# Designing a minibinder for an Hpt domain-containing protein

The target is an Hpt domain-containing protein from Erythrobacteraceae.

Target sequence: MRMLPRSLDTALATAVGPDPALHRELRDALLESVERQVDLLRQARGDAHWYTVSARIRGLAVSFMDEDLTTVADAALLSAPGEPVVIDELTRWIEQTREEPIPG

Starting binder: MSAVEEFKEIFSEYGDGVEEMVELYEKMYELDPELAEKNLILLKMIKKIKSKKRRKKAFKHFAKKVKKEVKELEEENQ

Predicted complex (target, then binder):
Amino acid sequence: MRMLPRSLDTALATAVGPDPALHRELRDALLESVERQVDLLRQARGDAHWYTVSARIRGLAVSFMDEDLTTVADAALLSAPGEPVVIDELTRWIEQTREEPIPG
Amino acid sequence: MSAVEEFKEIFSEYGDGVEEMVELYEKMYELDPELAEKNLILLKMIKKIKSKKRRKKAFKHFAKKVKKEVKELEEENQ
């Protein structure tokens, strides 16, 4: 079953044109970047580090027009550093996005 | 390192027309810093594309996007 096109697909087409191979490569780069930032969140030792990394994740989410990731990143920015619910939600976003097929 | 310096570094290594693109990015940052930050993030992701051929195509399309966006911002501020 195919879901409605994500805003992510529109953001990719706007950024680099309609080439599906470029879309796949950019989506992979996004996933890698989010995974790295989530690892930094797990290791954060202070408030400034938590909020700096959370803001980076939000920047990634907004740049790729990913509403779900933006919502979780906003929750991270409003949470106490170390909040495990935020980490769990970010991990789930990564898993779901990695498994989702890209049309084309 | 500032956003402008990061933009310049990436375009110097992977893109074309560095001097023109840096001037355009400086204008974008001045007129709409939020859009400028979004574009820097996109540029960093384009840099990660493994295929040189596809990466070069992406940089060219991105450059055209930046040029169009700056033109629109300048018109809005007229």

All structures and binding changes described here are computed predictions, not experimental observations.

## Helix 3 and the adjoining loop

Problem 1. What does the mutation I49->F do in the binder's loop?

Solution. Predicted binding improves greatly, and this becomes the baseline. Like isoleucine, the ring lies against target E25 and L26, and its broader surface may fill the site better. Binder L42 and M45 also reach target L26, while binder K38 and I41 loosen.

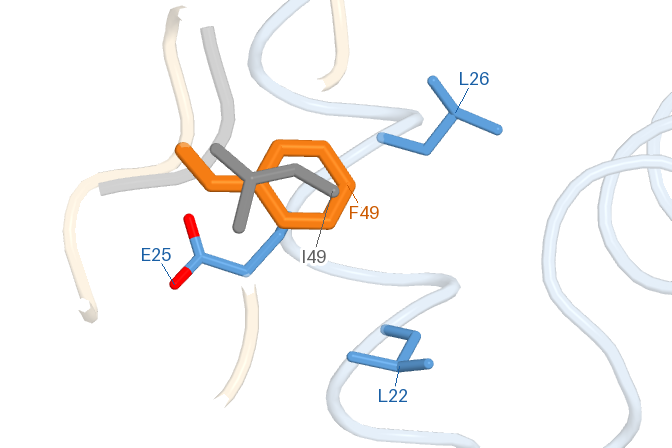
I49->F beside target L22, E25 and L26, with the old side chain gray, the new orange and target residues blue. The close-ups each come from a single predicted structure, whose polar contacts are dashed; the description keeps to bonds found in a majority of the models.

Problem 2. How does M45->I/K48->L/K50->A/R54->F fare, spanning helix 3 to helix 4?

Solution. The calculation strongly disfavors it, and no reliable pose emerges. Possible causes include removing the side chains that hydrogen-bond to target S33 (binder K48) and form a salt bridge with target E25 (binder R54).

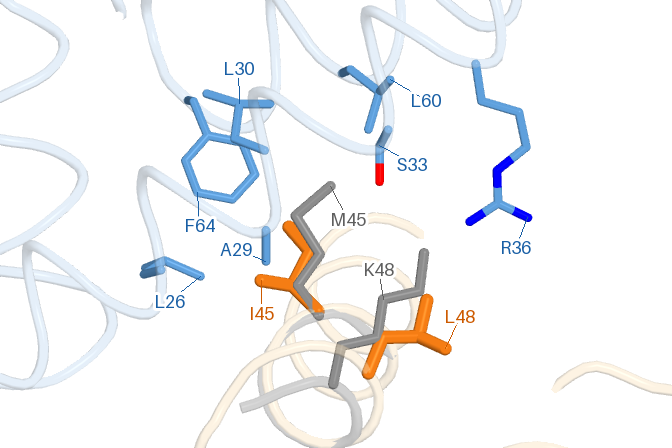
M45->I/K48->L laid onto the earlier pose, near target A29, S33 and R36.

Problem 3. Does the loop mutation K50->N matter?

Solution. Predicted binding is reduced. Both residues hydrogen-bond to target E25 through their backbone, so local contacts offer no explanation, though binder K57 stops touching target D19.

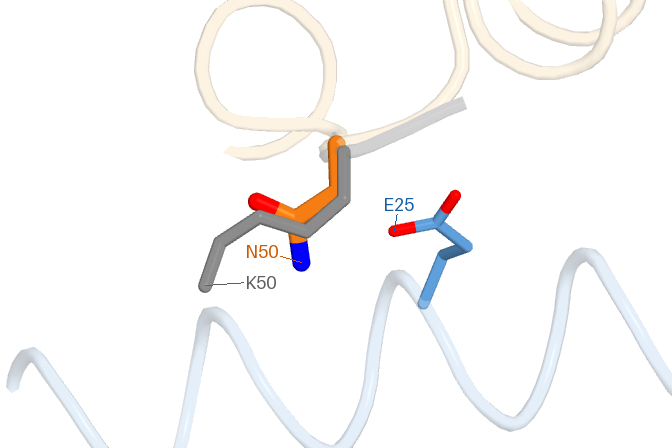
K50->N beside target E25.

Problem 4. What follows from I41->L/L42->F/K50->A/K65->E?

Solution. The variant is predicted to bind far more weakly and cannot be placed with confidence. Binder L42 fits against target A15 and L26, where a ring might be crowded, but no mutation is isolated.

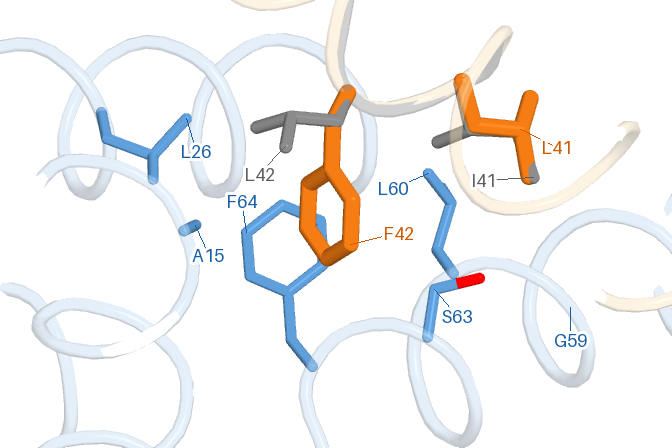
I41->L/L42->F laid onto the earlier pose, near target A15, L26 and L60.

Problem 5. And I41->K alone, in helix 3?

Solution. Predicted binding falls sharply. Isoleucine only grazes target G59, L60, S63 and F64, whereas lysine rests on L60. Bringing a charge to this largely nonpolar patch probably costs more than the contact returns.

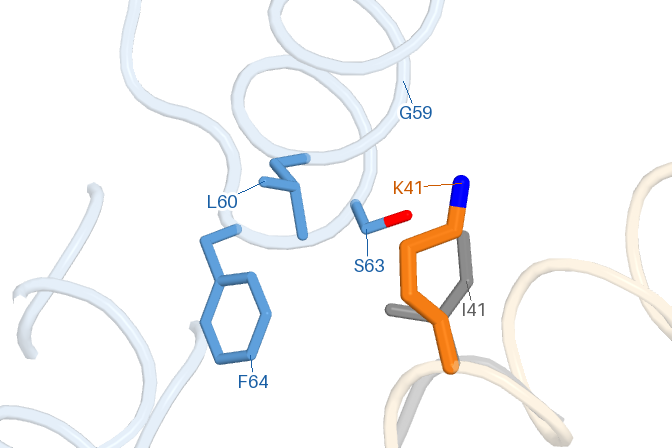
I41->K near target G59, L60, S63 and F64.

Problem 6. What does one added hydroxyl, F49->Y, do?

Solution. It is strongly disfavored by the calculation, leaving no dependable pose. The phenylalanine site against target E25 and L26 may lack room or a partner for the hydroxyl.

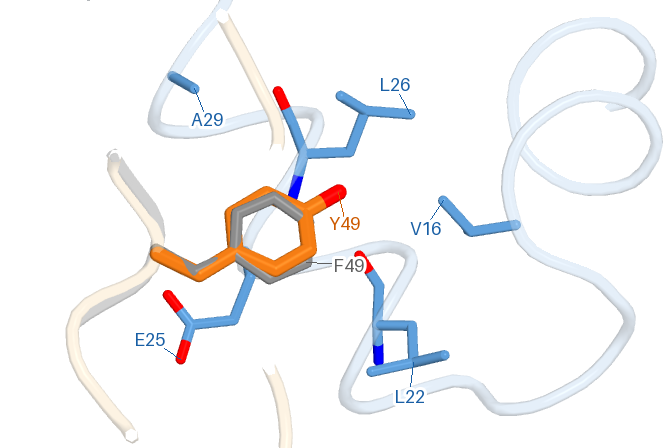
F49->Y laid onto the earlier pose, near target L22, E25 and L26.

Problem 7. How does K38->E/I41->V/L42->I/F49->A compare?

Solution. Predicted binding is much reduced. Binder E38 and I42 engage the region around target S63, but A49 merely brushes target L22 and E25, and binder M45 leaves target L26. Losing the ring plausibly contributes.

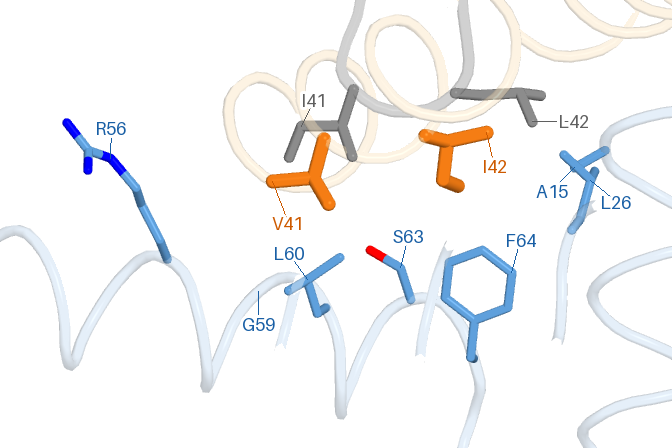
I41->V/L42->I near target A15, L60, S63 and F64.

Problem 8. What about L42->V/F49->Y/S51->D/A58->V?

Solution. The calculation heavily disfavors it and finds no convincing pose. Y49 is already costly alone, and binder D51 puts an acid where serine's backbone bonds to target E25, possibly adding repulsion.

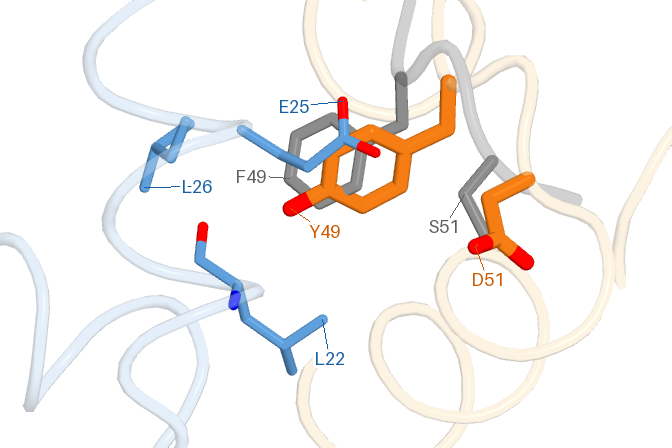
F49->Y/S51->D laid onto the earlier pose, near target L22, E25 and L26.

Problem 9. What happens with the polar mutation L42->Q in helix 3?

Solution. The design is predicted to bind more tightly, so Q42 joins F49 in the baseline. Leucine's contacts with target A15 and L26 give way to packing against target F64 and a hydrogen bond to the S63 backbone. That partner probably offsets the cost of burying an amide. Binder K38 and I41 also regain their packing.

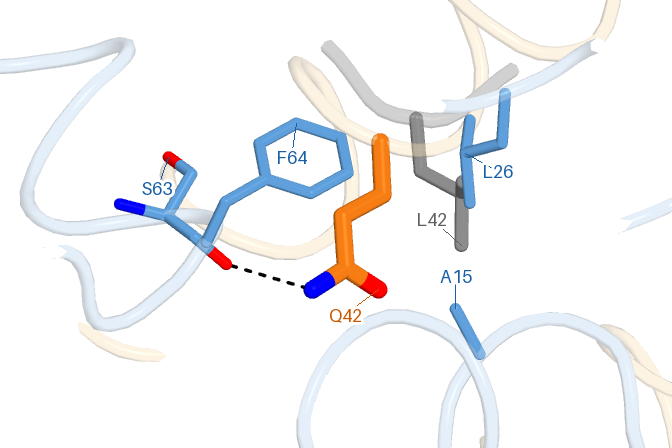
L42->Q near target A15, L26, S63 and F64.

## Helix 4 alongside helix 3

Problem 10. Where does Q42->M/F49->E/K50->R/R54->D lead?

Solution. Predicted binding drops steeply, and the pose changes. Binder R50 pairs with target D19, but the other mutated positions lose steady contact. The new acids would sit near target E25 in the old pose, suggesting repulsion.

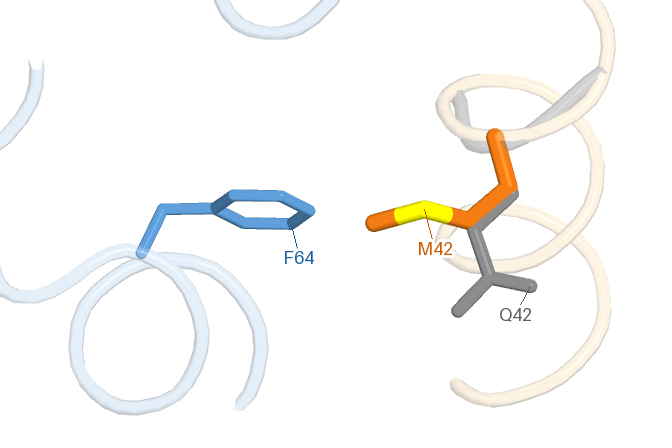
Q42->M near target F64, with the old binder laid onto the new pose.

Problem 11. What does R54->F, in helix 4, do by itself?

Solution. It is predicted to bind much more weakly. The ring still touches target A21, L22 and E25 but cannot form arginine's salt bridge with E25, so charge appears important here. Binder F49 also loses target L22.

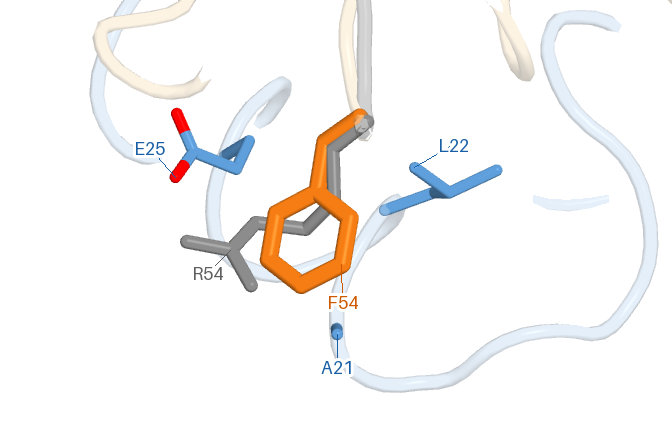
R54->F near target A21, L22 and E25.

Problem 12. How does K38->A/R54->K/K57->H/H61->N fare?

Solution. The calculation strongly disfavors it. Binder K54 keeps the salt bridge to target E25, and N61 stays on target V16 and G17. However, binder H57 loses the bridge to target D19 and A38 loses target V62, either of which could matter.

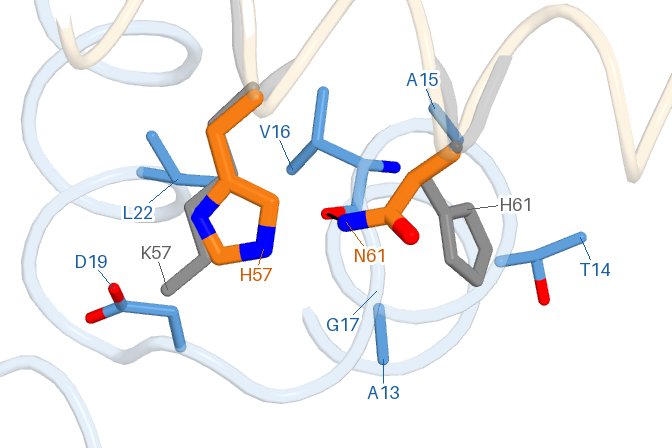
K57->H/H61->N near target V16, G17, D19 and L22.

Problem 13. What is the net effect of M45->I/F49->I/H61->Q/A63->G?

Solution. Predicted binding is about unchanged, and the baseline stays. Binder I45 trades target S33 for L26 and L30, while I49 loses target L22 and Q61 loses target G17. Binder position 63 has no lasting contact. Gains and losses may cancel.

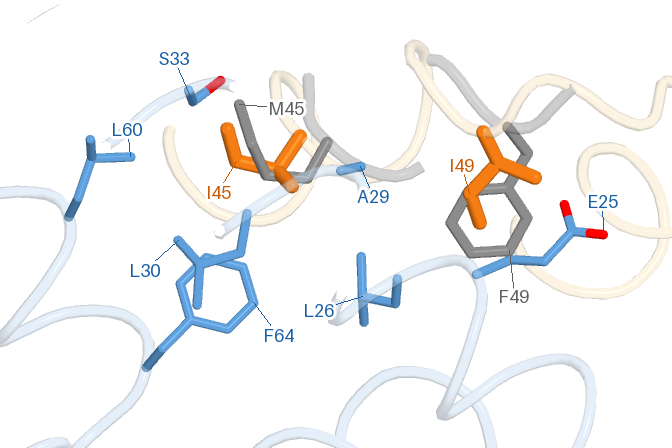
M45->I/F49->I near target E25, L26, L30 and F64.

Problem 14. What does K38->A do alone in helix 3?

Solution. Predicted binding is greatly reduced. Alanine keeps target S63 but loses V62, and binder M45 slips from target S33 and L60. Lysine forms no salt bridge here, so its length may be what helps seat the helix.

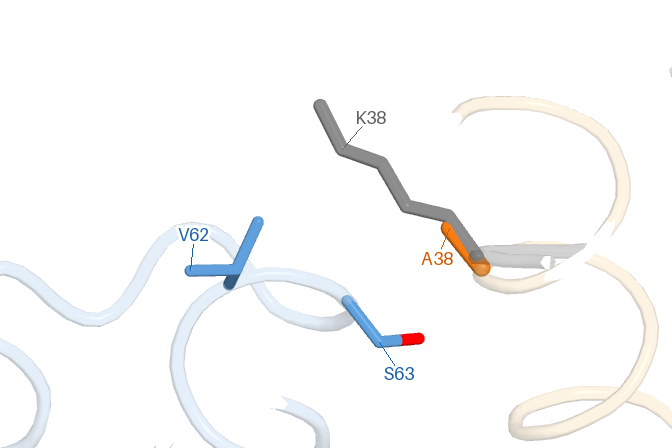
K38->A beside target V62 and S63.

## Position 45 and its surroundings

Problem 15. What comes of M45->I/H61->Q/V66->I/E74->L?

Solution. The calculation favors it, and all four mutations enter the baseline. Binder I45 again adds target L26 and L30 to A29, L60 and F64, a nonpolar setting that may suit a branched side chain. Binder Q61 keeps only target V16, and binder F62 gains target A15. Binder I66 and L74 make no steady contact, and credit cannot be assigned individually.

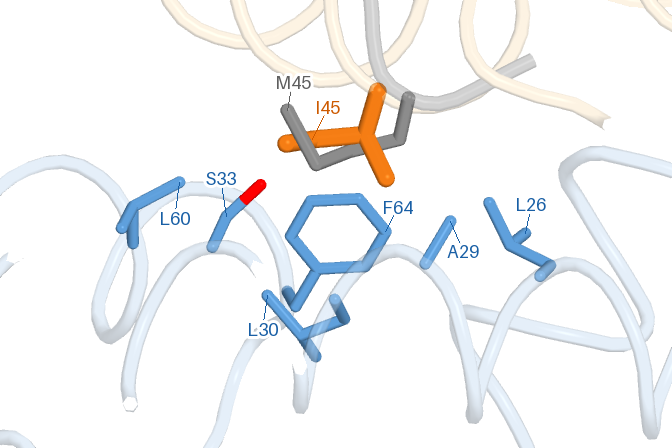
M45->I among target L26, A29, L30, L60 and F64.

Problem 16. How does Q42->K/I45->M/R54->K/Q61->H compare?

Solution. It is predicted to bind more weakly. The lysines preserve the bonds to target S63 and E25, and binder H61 adds hydrogen bonds to the target backbone. Yet binder M45 loses target L30 and L60, and F49 loses target L22, so reduced packing may outweigh those bonds.

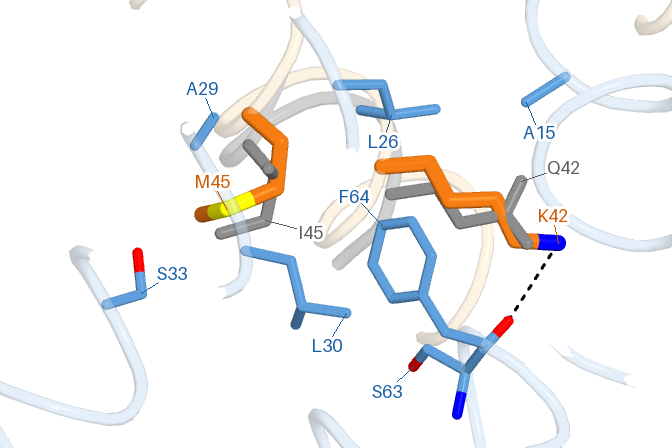
Q42->K/I45->M near target L26, L30, S63 and F64.

Problem 17. What about K38->Q/I41->F/K48->R/F49->Y?

Solution. Predicted binding is far weaker, with no trustworthy pose. Y49 could account for this, although a ring at binder position 41 might also crowd target G59, L60 and S63, where isoleucine fits.

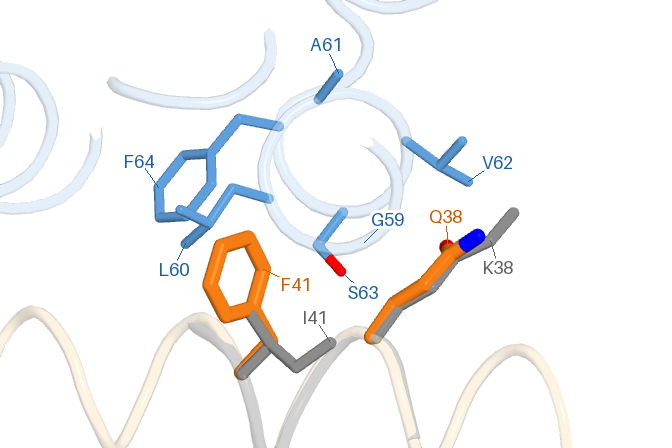
K38->Q/I41->F laid onto the earlier pose, near target G59, L60, V62 and S63.

Problem 18. What results from K38->Y/Q42->M/I45->M/Q61->H?

Solution. The set is strongly disfavored by the calculation. Binder M42 lacks glutamine's hydrogen bond to target S63, Y38 loses target V62, and M45 loses target L30. Each loss may contribute.

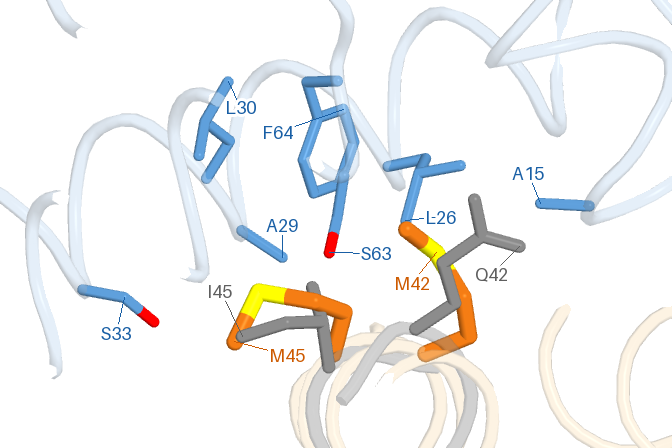
Q42->M/I45->M near target A15, L30, S63 and F64.

Problem 19. How does I45->M/K48->Y/K57->I/F62->V fare?

Solution. Predicted binding declines greatly, and placement is uncertain. The replaced lysines supply a hydrogen bond to target S33 and a salt bridge to target D19 in the baseline, while binder F62 touches target A15. Disturbing these together is a possible cause.

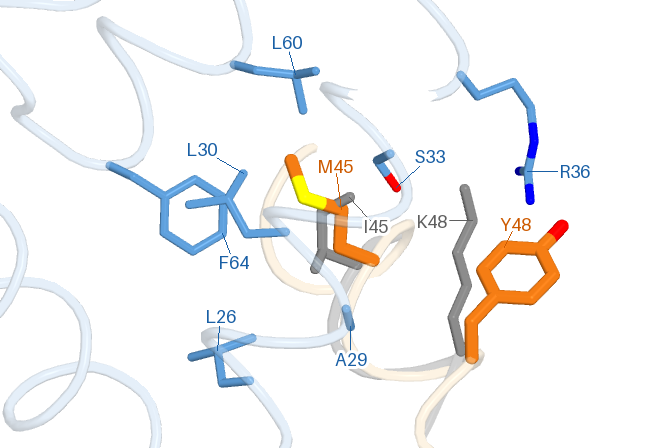
I45->M/K48->Y laid onto the earlier pose, near target L30, S33 and R36.

## The whole interface

The best design comes from trial 15. It carries L42->Q/M45->I/I49->F/H61->Q/V66->I/E74->L and is predicted to bind far more tightly than the start.

Final binder: MSAVEEFKEIFSEYGDGVEEMVELYEKMYELDPELAEKNLIQLKIIKKFKSKKRRKKAFKQFAKKIKKEVKELLEENQ

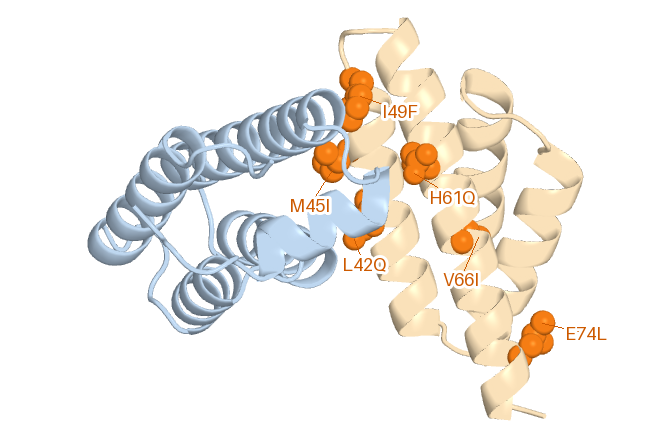
The final complex, with the target pale blue, the binder pale orange and side chains changed from the start as orange spheres.

The predictions favor a nonpolar core: binder F49 against target L22, E25 and L26, and binder I41 against target G59 and L60. Binder I45 fits among target L26, L30, L60 and F64, though its support comes only from combined mutations.

Around that core, they favor glutamine at binder position 42 bonding to the target S63 backbone, a long lysine at 38, and a positive side chain at 54 paired with target E25. Lysine is preferred to asparagine at 50. Binder K48 and K57 reach target S33 and D19, respectively, but neither is tested alone.

The predictions argue against tyrosine at binder position 49, lysine at 41, alanine at 38 and phenylalanine at 54, and, less certainly, against acids near target E25.